Changes to a minibinder against UniProt B1L550

The target is the protein with UniProt accession B1L550, or possibly one domain of it: MRLPEELLERARDIHSEAPSHRIKLDRVGSFGLKVPVEFKGFLLLAEADVWVSLPEGRRGVDLSRQVEAIYELSNPPKDPFSLCREAAISLLEKLNYADSSGVSIRFDAPLQDGESLKYYGVEISSIASDEIINKIRVEILGMTACPCTAELIRAYKSSEIAATHTQRSLGILEVSTKAEHPDPDKLASIIERAMSSPLRTYTKRPDEGGLVIRSLSNARLAEDVVREMIHLFLEEFGHLPEDTHILAAVRSMESVHMHDIYAERSFSLDEIRKEISSH

The starting binder is a 94-residue miniprotein: GEIRVTVEIEKDGKRIRFEYTFTSPEELEKALKEIERIIRRLGADRVRITVEASSEEEAERLADELRELAERLGYDEIEVTREGNRFTVEAERE

The two are predicted to dock like this:
């Protein structure tokens, strides 16, 4: 059933009224929207959040216009980064009472893995005001091998055994910048290269043996995985604006413990360069 | 080398600034298409695009390209200024 449109002329415009309590709101939005995106030739289902700021003198946000803004831009499906930035700008224009707008888009990105695919997590956002700040978070699993146990076993008398515990570790890179979003595949590659070995969708015995040998040969502390991620990030993305902010982290699901190990560093490009150059 | 693009658009007194930094021609082509889509959808009153190219030859080529883009978008007052590797395209409509 559709109500007559002429009722709009007779009804109060509740959203444009002043509220009883003149308190501005930072984020008023529609969260959990399903949107199609096209990423490197793949059609993916993504989840999006959209929001705007609300000034103290305005009672409500035109929420249907928020949803309309992103859906108009998502048909036909397109690159999620362009969608994210364009939607953030469109929201600010369409809801002209807002001082800022924001869009986040989450999806699982496919990555070639031999003759198969594997997936890693991506969340991007764009926050628009008098400028745009773009953020991307990439999460991908890798394999880590403990160097402490490896050294202890090597030192063990009569030992011909090359051994240590290995486990899955979740690598995280998060970048906030005024430039466009970094390529998520490059971020995922940085994380995997910092690990002892990448994970595979499947392996046959000879390949599995090689994977284990590689991880033992690249045994690394979680701390050193984070340091390697930072080193590789600077090689690839050192050209970004100096106030770009990065978080690099590893959560290792240690196979010999009931708990996880975590290491993290956050920094700006300006900060880390000064730190490195002082040594 | 590195190319930096800064875009300022103005619609009904509200100003938005955004930027791109890239090292490949493919990234640049993608960025220019995105910039065109944004400007067209907003119907911006004024646009200012500043480019820091990697060479004077590239700056000259990009300046011609962005002038043509502004013309396609329907701007009738287009000014291009260039200083070495850097140029600015300002477009305004009545």

Every structure and binding outcome here is a computed prediction, not a measurement.

The first mutant is A31I/L42K, both in the binder's first helix. A31 has no steady target contact, while L42 rests against target I89 and E93. Under these changes, predicted binding is far worse. The binder cannot be placed reliably, so contacts cannot tell us which change is responsible, and the starting design stays.

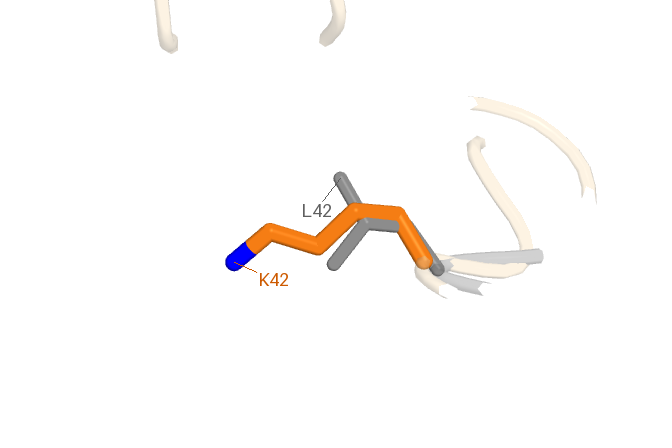
L42K with the old binder overlaid on the new pose, old side chain gray and new orange, and no target residue (blue in other close-ups) near enough to draw. Throughout, dashed lines are the polar contacts of just the one model drawn; the text counts only contacts that most of the models share.

T21R/L42K pairs the same lysine with a change in strand 2, where T21 touches target H239. This pair is predicted to strengthen binding and becomes the running best. R21 lies against target A179, H239 and P241, with hydrogen bonds to E180 and the H239 backbone, while K42 keeps only target E93. The arginine's reach plausibly supplies the gain. Since K42 is tolerated here, A31I looks the likelier problem in the first mutant.

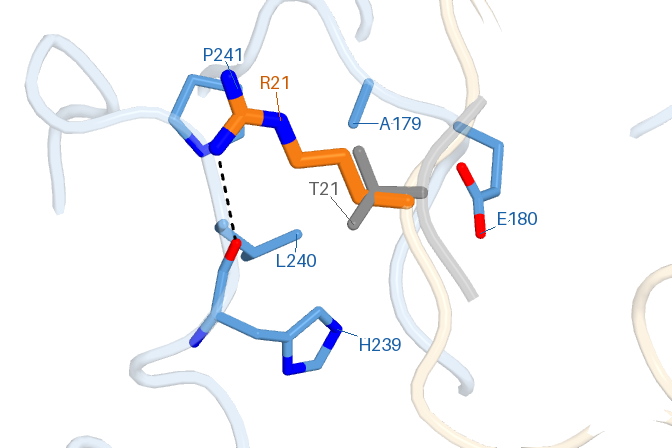
T21R with target A179, E180, H239 and P241.

K14R/R21V replaces that arginine along with K14, which hydrogen-bonds from strand 2 to the backbone of target N96. Scored against the target, it shows a slight loss in predicted affinity. R14 adds a bond to the target A98 backbone, but V21 gives up target A179, P241 and the hydrogen bond to H239, which may outweigh it.

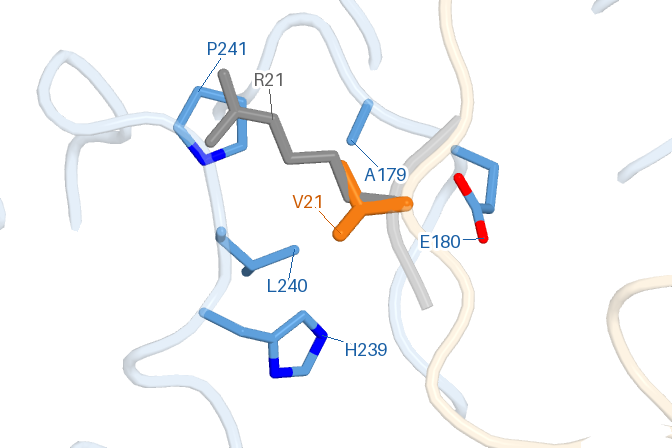
R21V with target A179, E180, H239 and P241.

E19I/R21T returns position 21 to threonine and replaces E19, which lies against target K178 and A179 and pairs its backbone with E180. Under these changes, modelled binding is worse. I19 keeps only target K178, and T21 only a backbone bond to target E180, suggesting a looser hold on these loops.

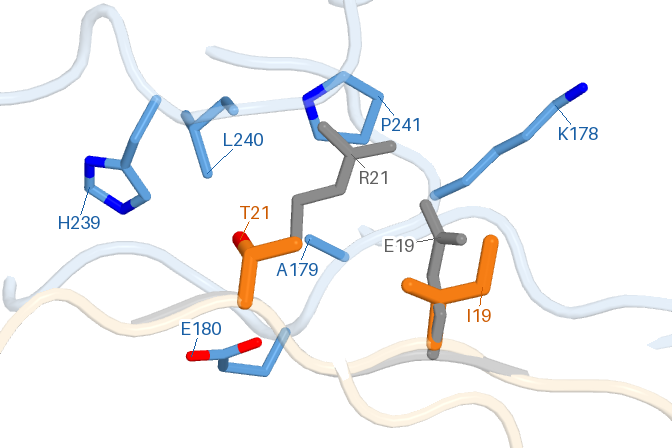
E19I/R21T with target K178, A179, E180 and H239.

E19L/R21I puts aliphatic side chains at the same two loop-facing positions. It is predicted to leave binding about as it is, and is not kept. L19 covers target K178 and A179, and I21 retains target A179, H239 and P241. Nonpolar surface can apparently stand in for the charged side chains here.

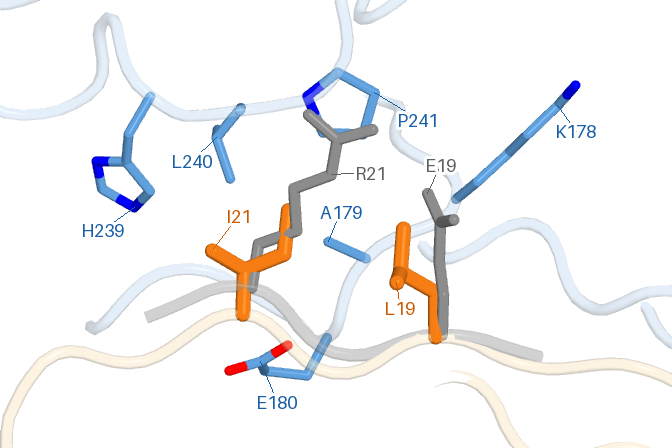
E19L/R21I with target K178, A179, H239 and P241.

R21T/E27Y removes the arginine beside target H239 and changes E27, a helix residue with no steady target contact. This mutant shows a large loss in computed affinity, with no dependable pose. T21 docks in earlier designs, so I suspect the tyrosine, though no contact explains why.

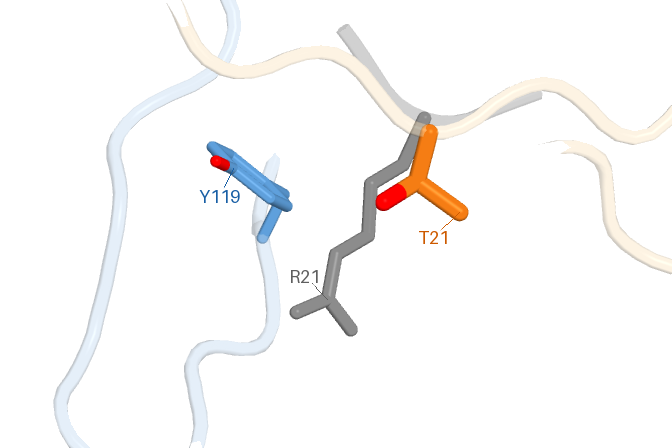
R21T near target Y119, with the old binder overlaid on the new pose.

R41L/K42F changes the end of the helix, where R41 forms a salt bridge with target E72 and touches L73, and K42 meets target E93. Under this pair, predicted binding is better, and both changes carry forward. L41 contacts target L73 and E86, F42 reaches target I89, and binder K11 gains a salt bridge with target E93. An aromatic ring against isoleucine probably restores hydrophobic packing that the lysine lacked.

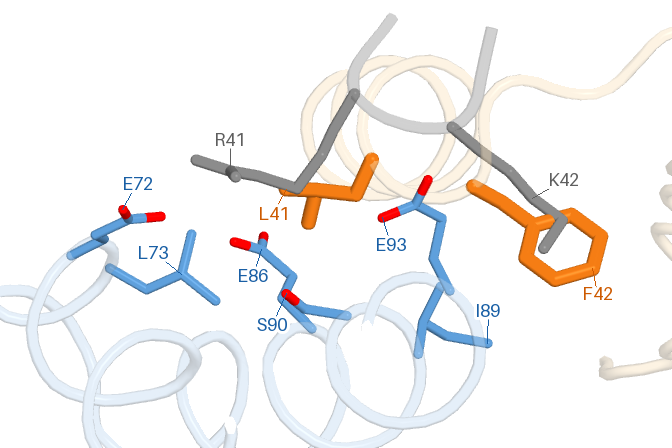
R41L/K42F with target E72, L73, E86, I89 and E93.

E19L/L41R/F42T alters both of those new helix contacts, plus the residue over target K178 and A179. The combination is predicted to weaken binding slightly. L19 keeps its neighbors and R41 recovers the bridge to target E72, but T42 touches target E93 instead of I89. Threonine may be too small to replace the ring.

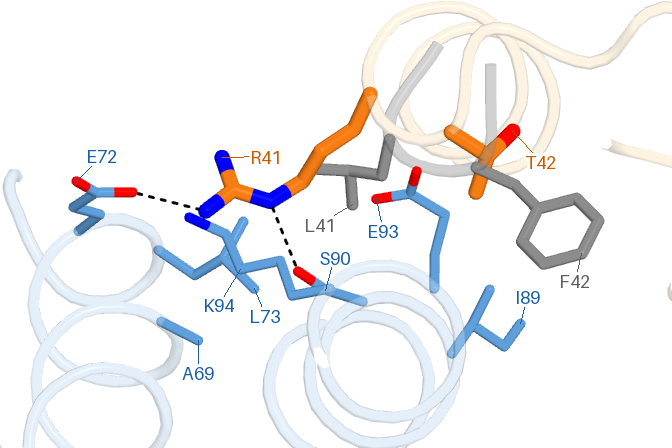
L41R/F42T with target E72, L73, I89 and E93.

In I16N/E19W, the E19 contact with target K178 and A179 changes together with I16, which nestles among target I89, L92, E131 and I132. The result is a large loss in predicted affinity and no reliable placement. A polar amide likely suits that mostly hydrophobic patch poorly, although the bulky tryptophan could also contribute.

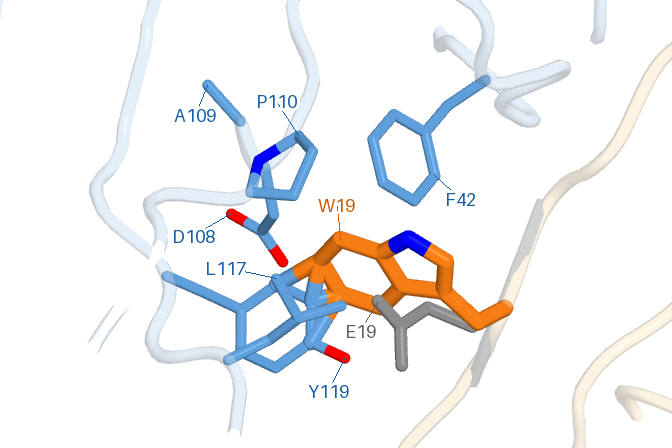
E19W near target F42, P110, L117 and Y119, with the old binder overlaid on the new pose.

E19L/L41R again changes the residues facing target K178/A179 and L73/E86, this time leaving binder F42 alone. Under these changes, computed binding is better, giving a new running best. L19 keeps the same partners, R41 bridges to target E72, and binder F18 regains target I89. This design differs from the earlier triple mutant only at position 42, so the predictions prefer phenylalanine to threonine there.

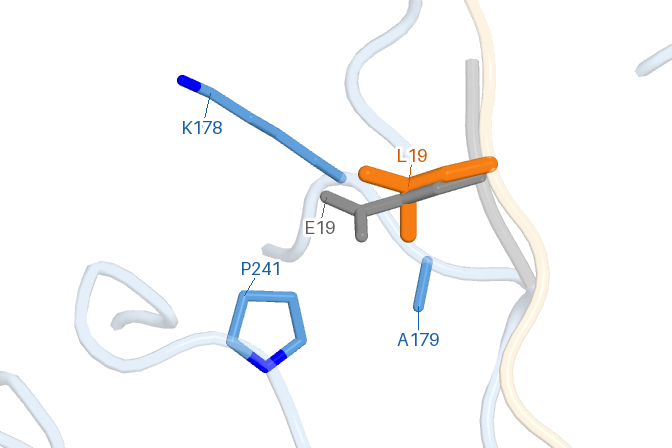
E19L with target K178, A179 and P241.

R41M replaces only the arginine that engages target E72 and L73. This change is predicted to weaken binding greatly, and no trustworthy complex emerges. Methionine is long and flexible but neutral, so the charged guanidinium group may be what matters beside this acidic surface.

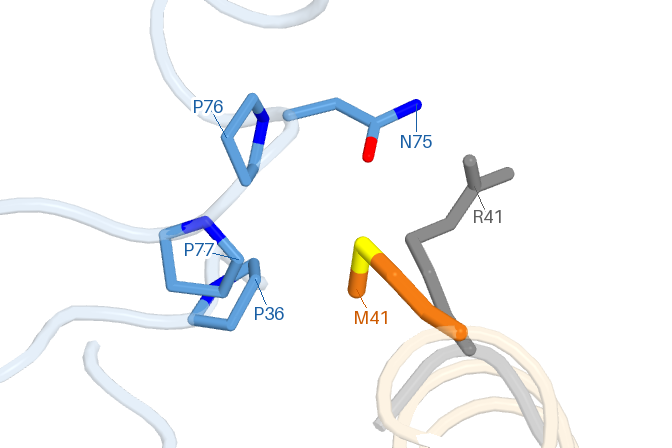
R41M near target P36, N75, P76 and P77, with the old binder overlaid on the new pose.

R21V/D45T changes R21, now contacting target E180, H239 and P241, and D45 in strand 3, which has no steady partner. It shows essentially no change in predicted affinity and is set aside. V21 keeps the backbone bond to target E180 and touches A179 and H239, while T45 stays off the interface. Position 21 again seems not to require a charge.

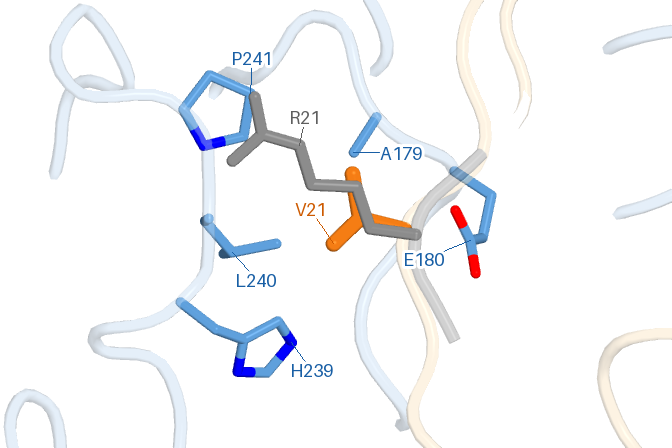
R21V with target A179, E180, H239 and P241.

L19F/R41M/F42K changes the residues on target K178/A179, E72/L73 and I89/E93, respectively. Under these changes, predicted binding is far worse, and the pose is uncertain. R41M alone does as much, so little can be concluded about the other two.

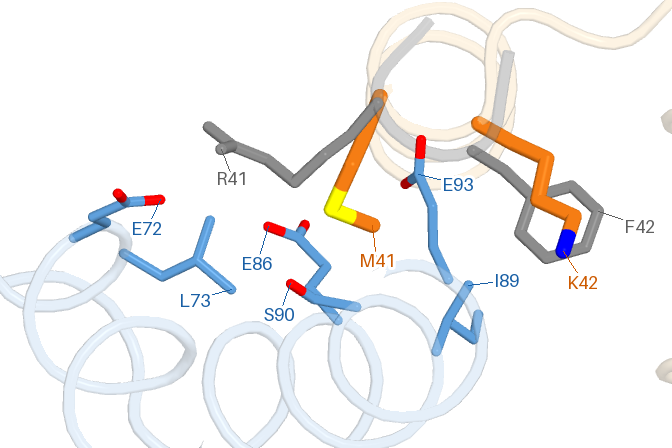
R41M/F42K with target E72, L73, I89 and E93.

I38V/R41M/F42L changes the same two helix positions and shortens I38, which sits against target E86 and I89. The set is expected to weaken binding severely, with no credible docking. Smaller side chains might cover target I89 less well, but R41M again obscures their effect.

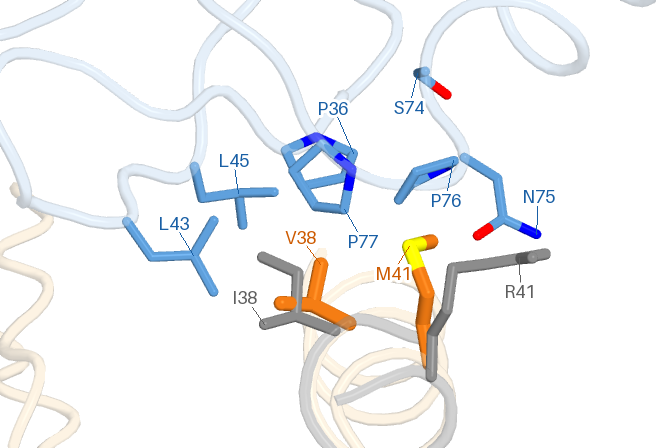
I38V/R41M near target P36, L43, L45 and N75, with the old binder overlaid on the new pose.

E2Q/K14R changes E2, a loop residue that just grazes target H239, and K14, now hydrogen-bonded to the backbone of target L92, N96 and A98. Scored against the target, it shows a gain in predicted affinity, and both changes are kept. Q2 lies against target H239 and bonds to its backbone. R14 keeps the bonds to target N96 and A98 and leans on L92. Either change could account for the gain.

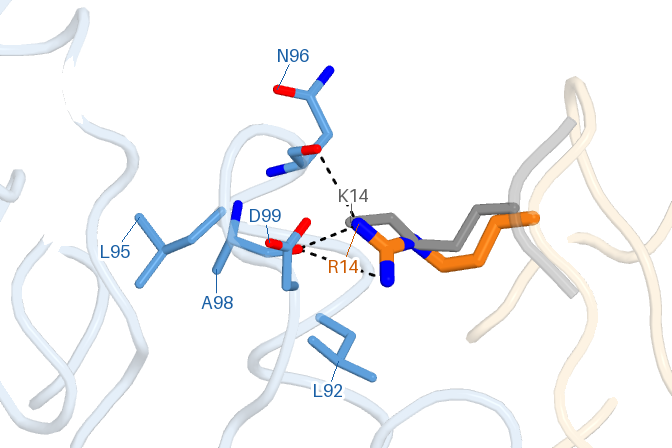
K14R with target L92, N96, A98 and D99.

S24D/R41L combines a loop position lacking steady target contact with R41, which in this running best touches only target L73. Under this pair, modelled binding is far worse, and the binder has no settled position. Both changes make it more negative, which may be unfavorable against a site rich in acidic residues.

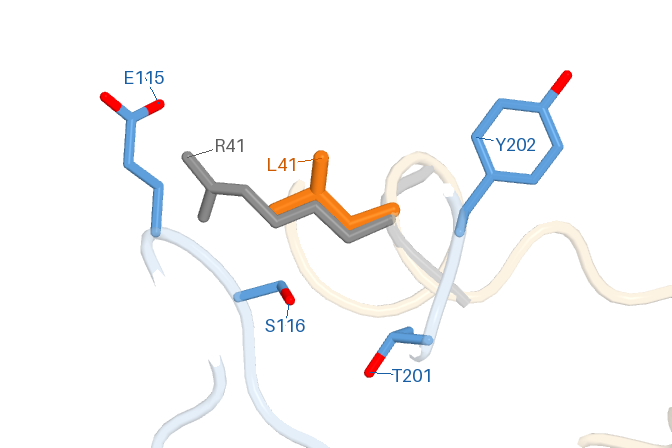
R41L near target E115, S116, T201 and Y202, with the old binder overlaid on the new pose.

K11Y/R15H/I16W spans the first two strands. K11 bridges to target E93, R15 brushes target S129 and D130, and I16 sits on target L92 and I132. These changes are predicted to weaken binding greatly, leaving no reliable pose. Losing the salt bridge and crowding the hydrophobic patch are both plausible causes.

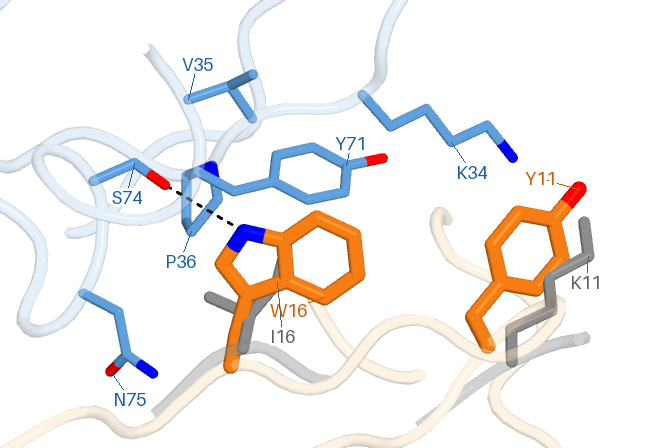
K11Y/I16W near target K34, V35, P36 and Y71, with the old binder overlaid on the new pose.

R41L by itself replaces the arginine against target L73. It shows a loss in computed affinity. L41 touches target L73 and E86, but binder R14 loses its packing against target L92, and binder F18 against target I89, hinting at a small shift of the whole binder. With arginine preferred here, the earlier gain from R41L/K42F probably comes from the phenylalanine.

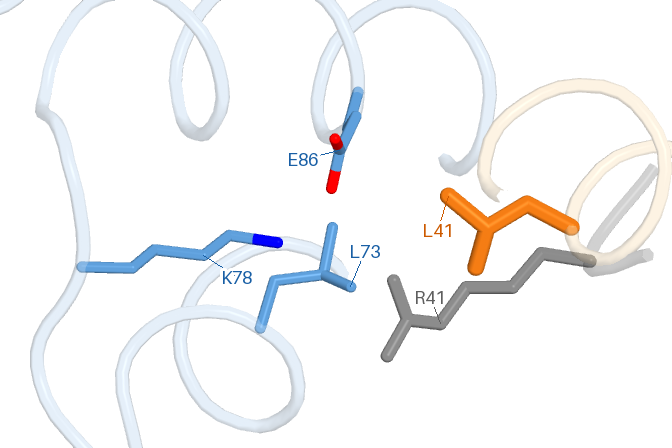
R41L with target L73, K78 and E86.

L19M/R41L adds a change at L19, which rests on target K178 and pairs its backbone with E180. Under these changes, predicted binding is far worse, without a dependable pose. The drop exceeds that of R41L alone, suggesting that methionine supports this stretch of strand less well than leucine, at least in this background.

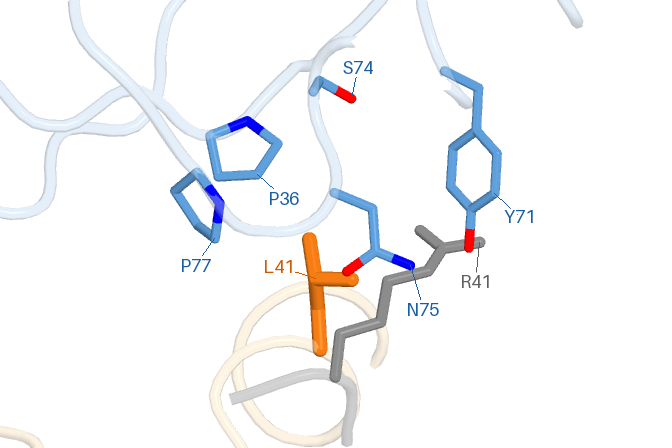
R41L near target P36, Y71, S74 and N75, with the old binder overlaid on the new pose.

The best design overall carries E2Q/K14R/E19L/T21R/L42F. It has a confidently modelled interface and is predicted to bind far better than the start.

Its sequence is: GQIRVTVEIEKDGRRIRFLYRFTSPEELEKALKEIERIIRRFGADRVRITVEASSEEEAERLADELRELAERLGYDEIEVTREGNRFTVEAERE

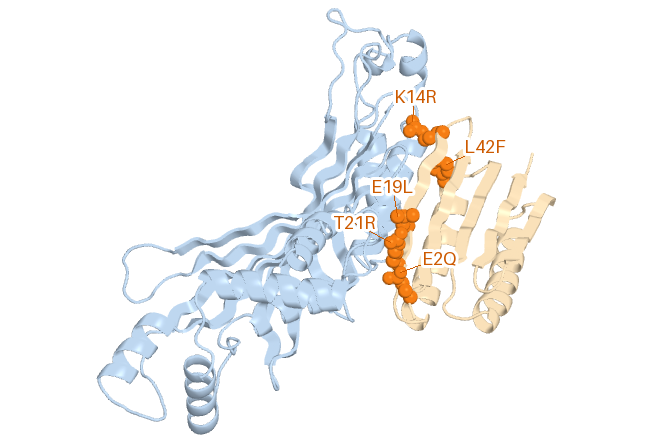
The final complex, with the target pale blue, the binder pale orange and side chains that differ from the start as orange spheres.

The predictions favor a binder that presents a strand and a helix together. Along the strand, the R17 backbone pairs with target D130 and I132, while hydrophobic I16 and F18 cover target I89, L92 and I132. Leucine at 19 and arginine at 21 follow the target loops around E180 and P241, though valine or isoleucine at 21 appears tolerable. At the edges, Q2 and R14 offer hydrogen bonds to the target backbone, and K11 meets target E93.

On the helix, the models favor I38 and an aromatic F42 against target I89, and arginine at 41 beside target L73. Binder K30, E34 and R37 complement target D79, R85 and E86. The predictions argue against methionine or leucine at 41 and threonine at 42. Less certainly, because these come only in combinations, they also disfavor polar or oversized residues at 16, added bulk at 27 or 31, methionine at 19 and aspartate at 24.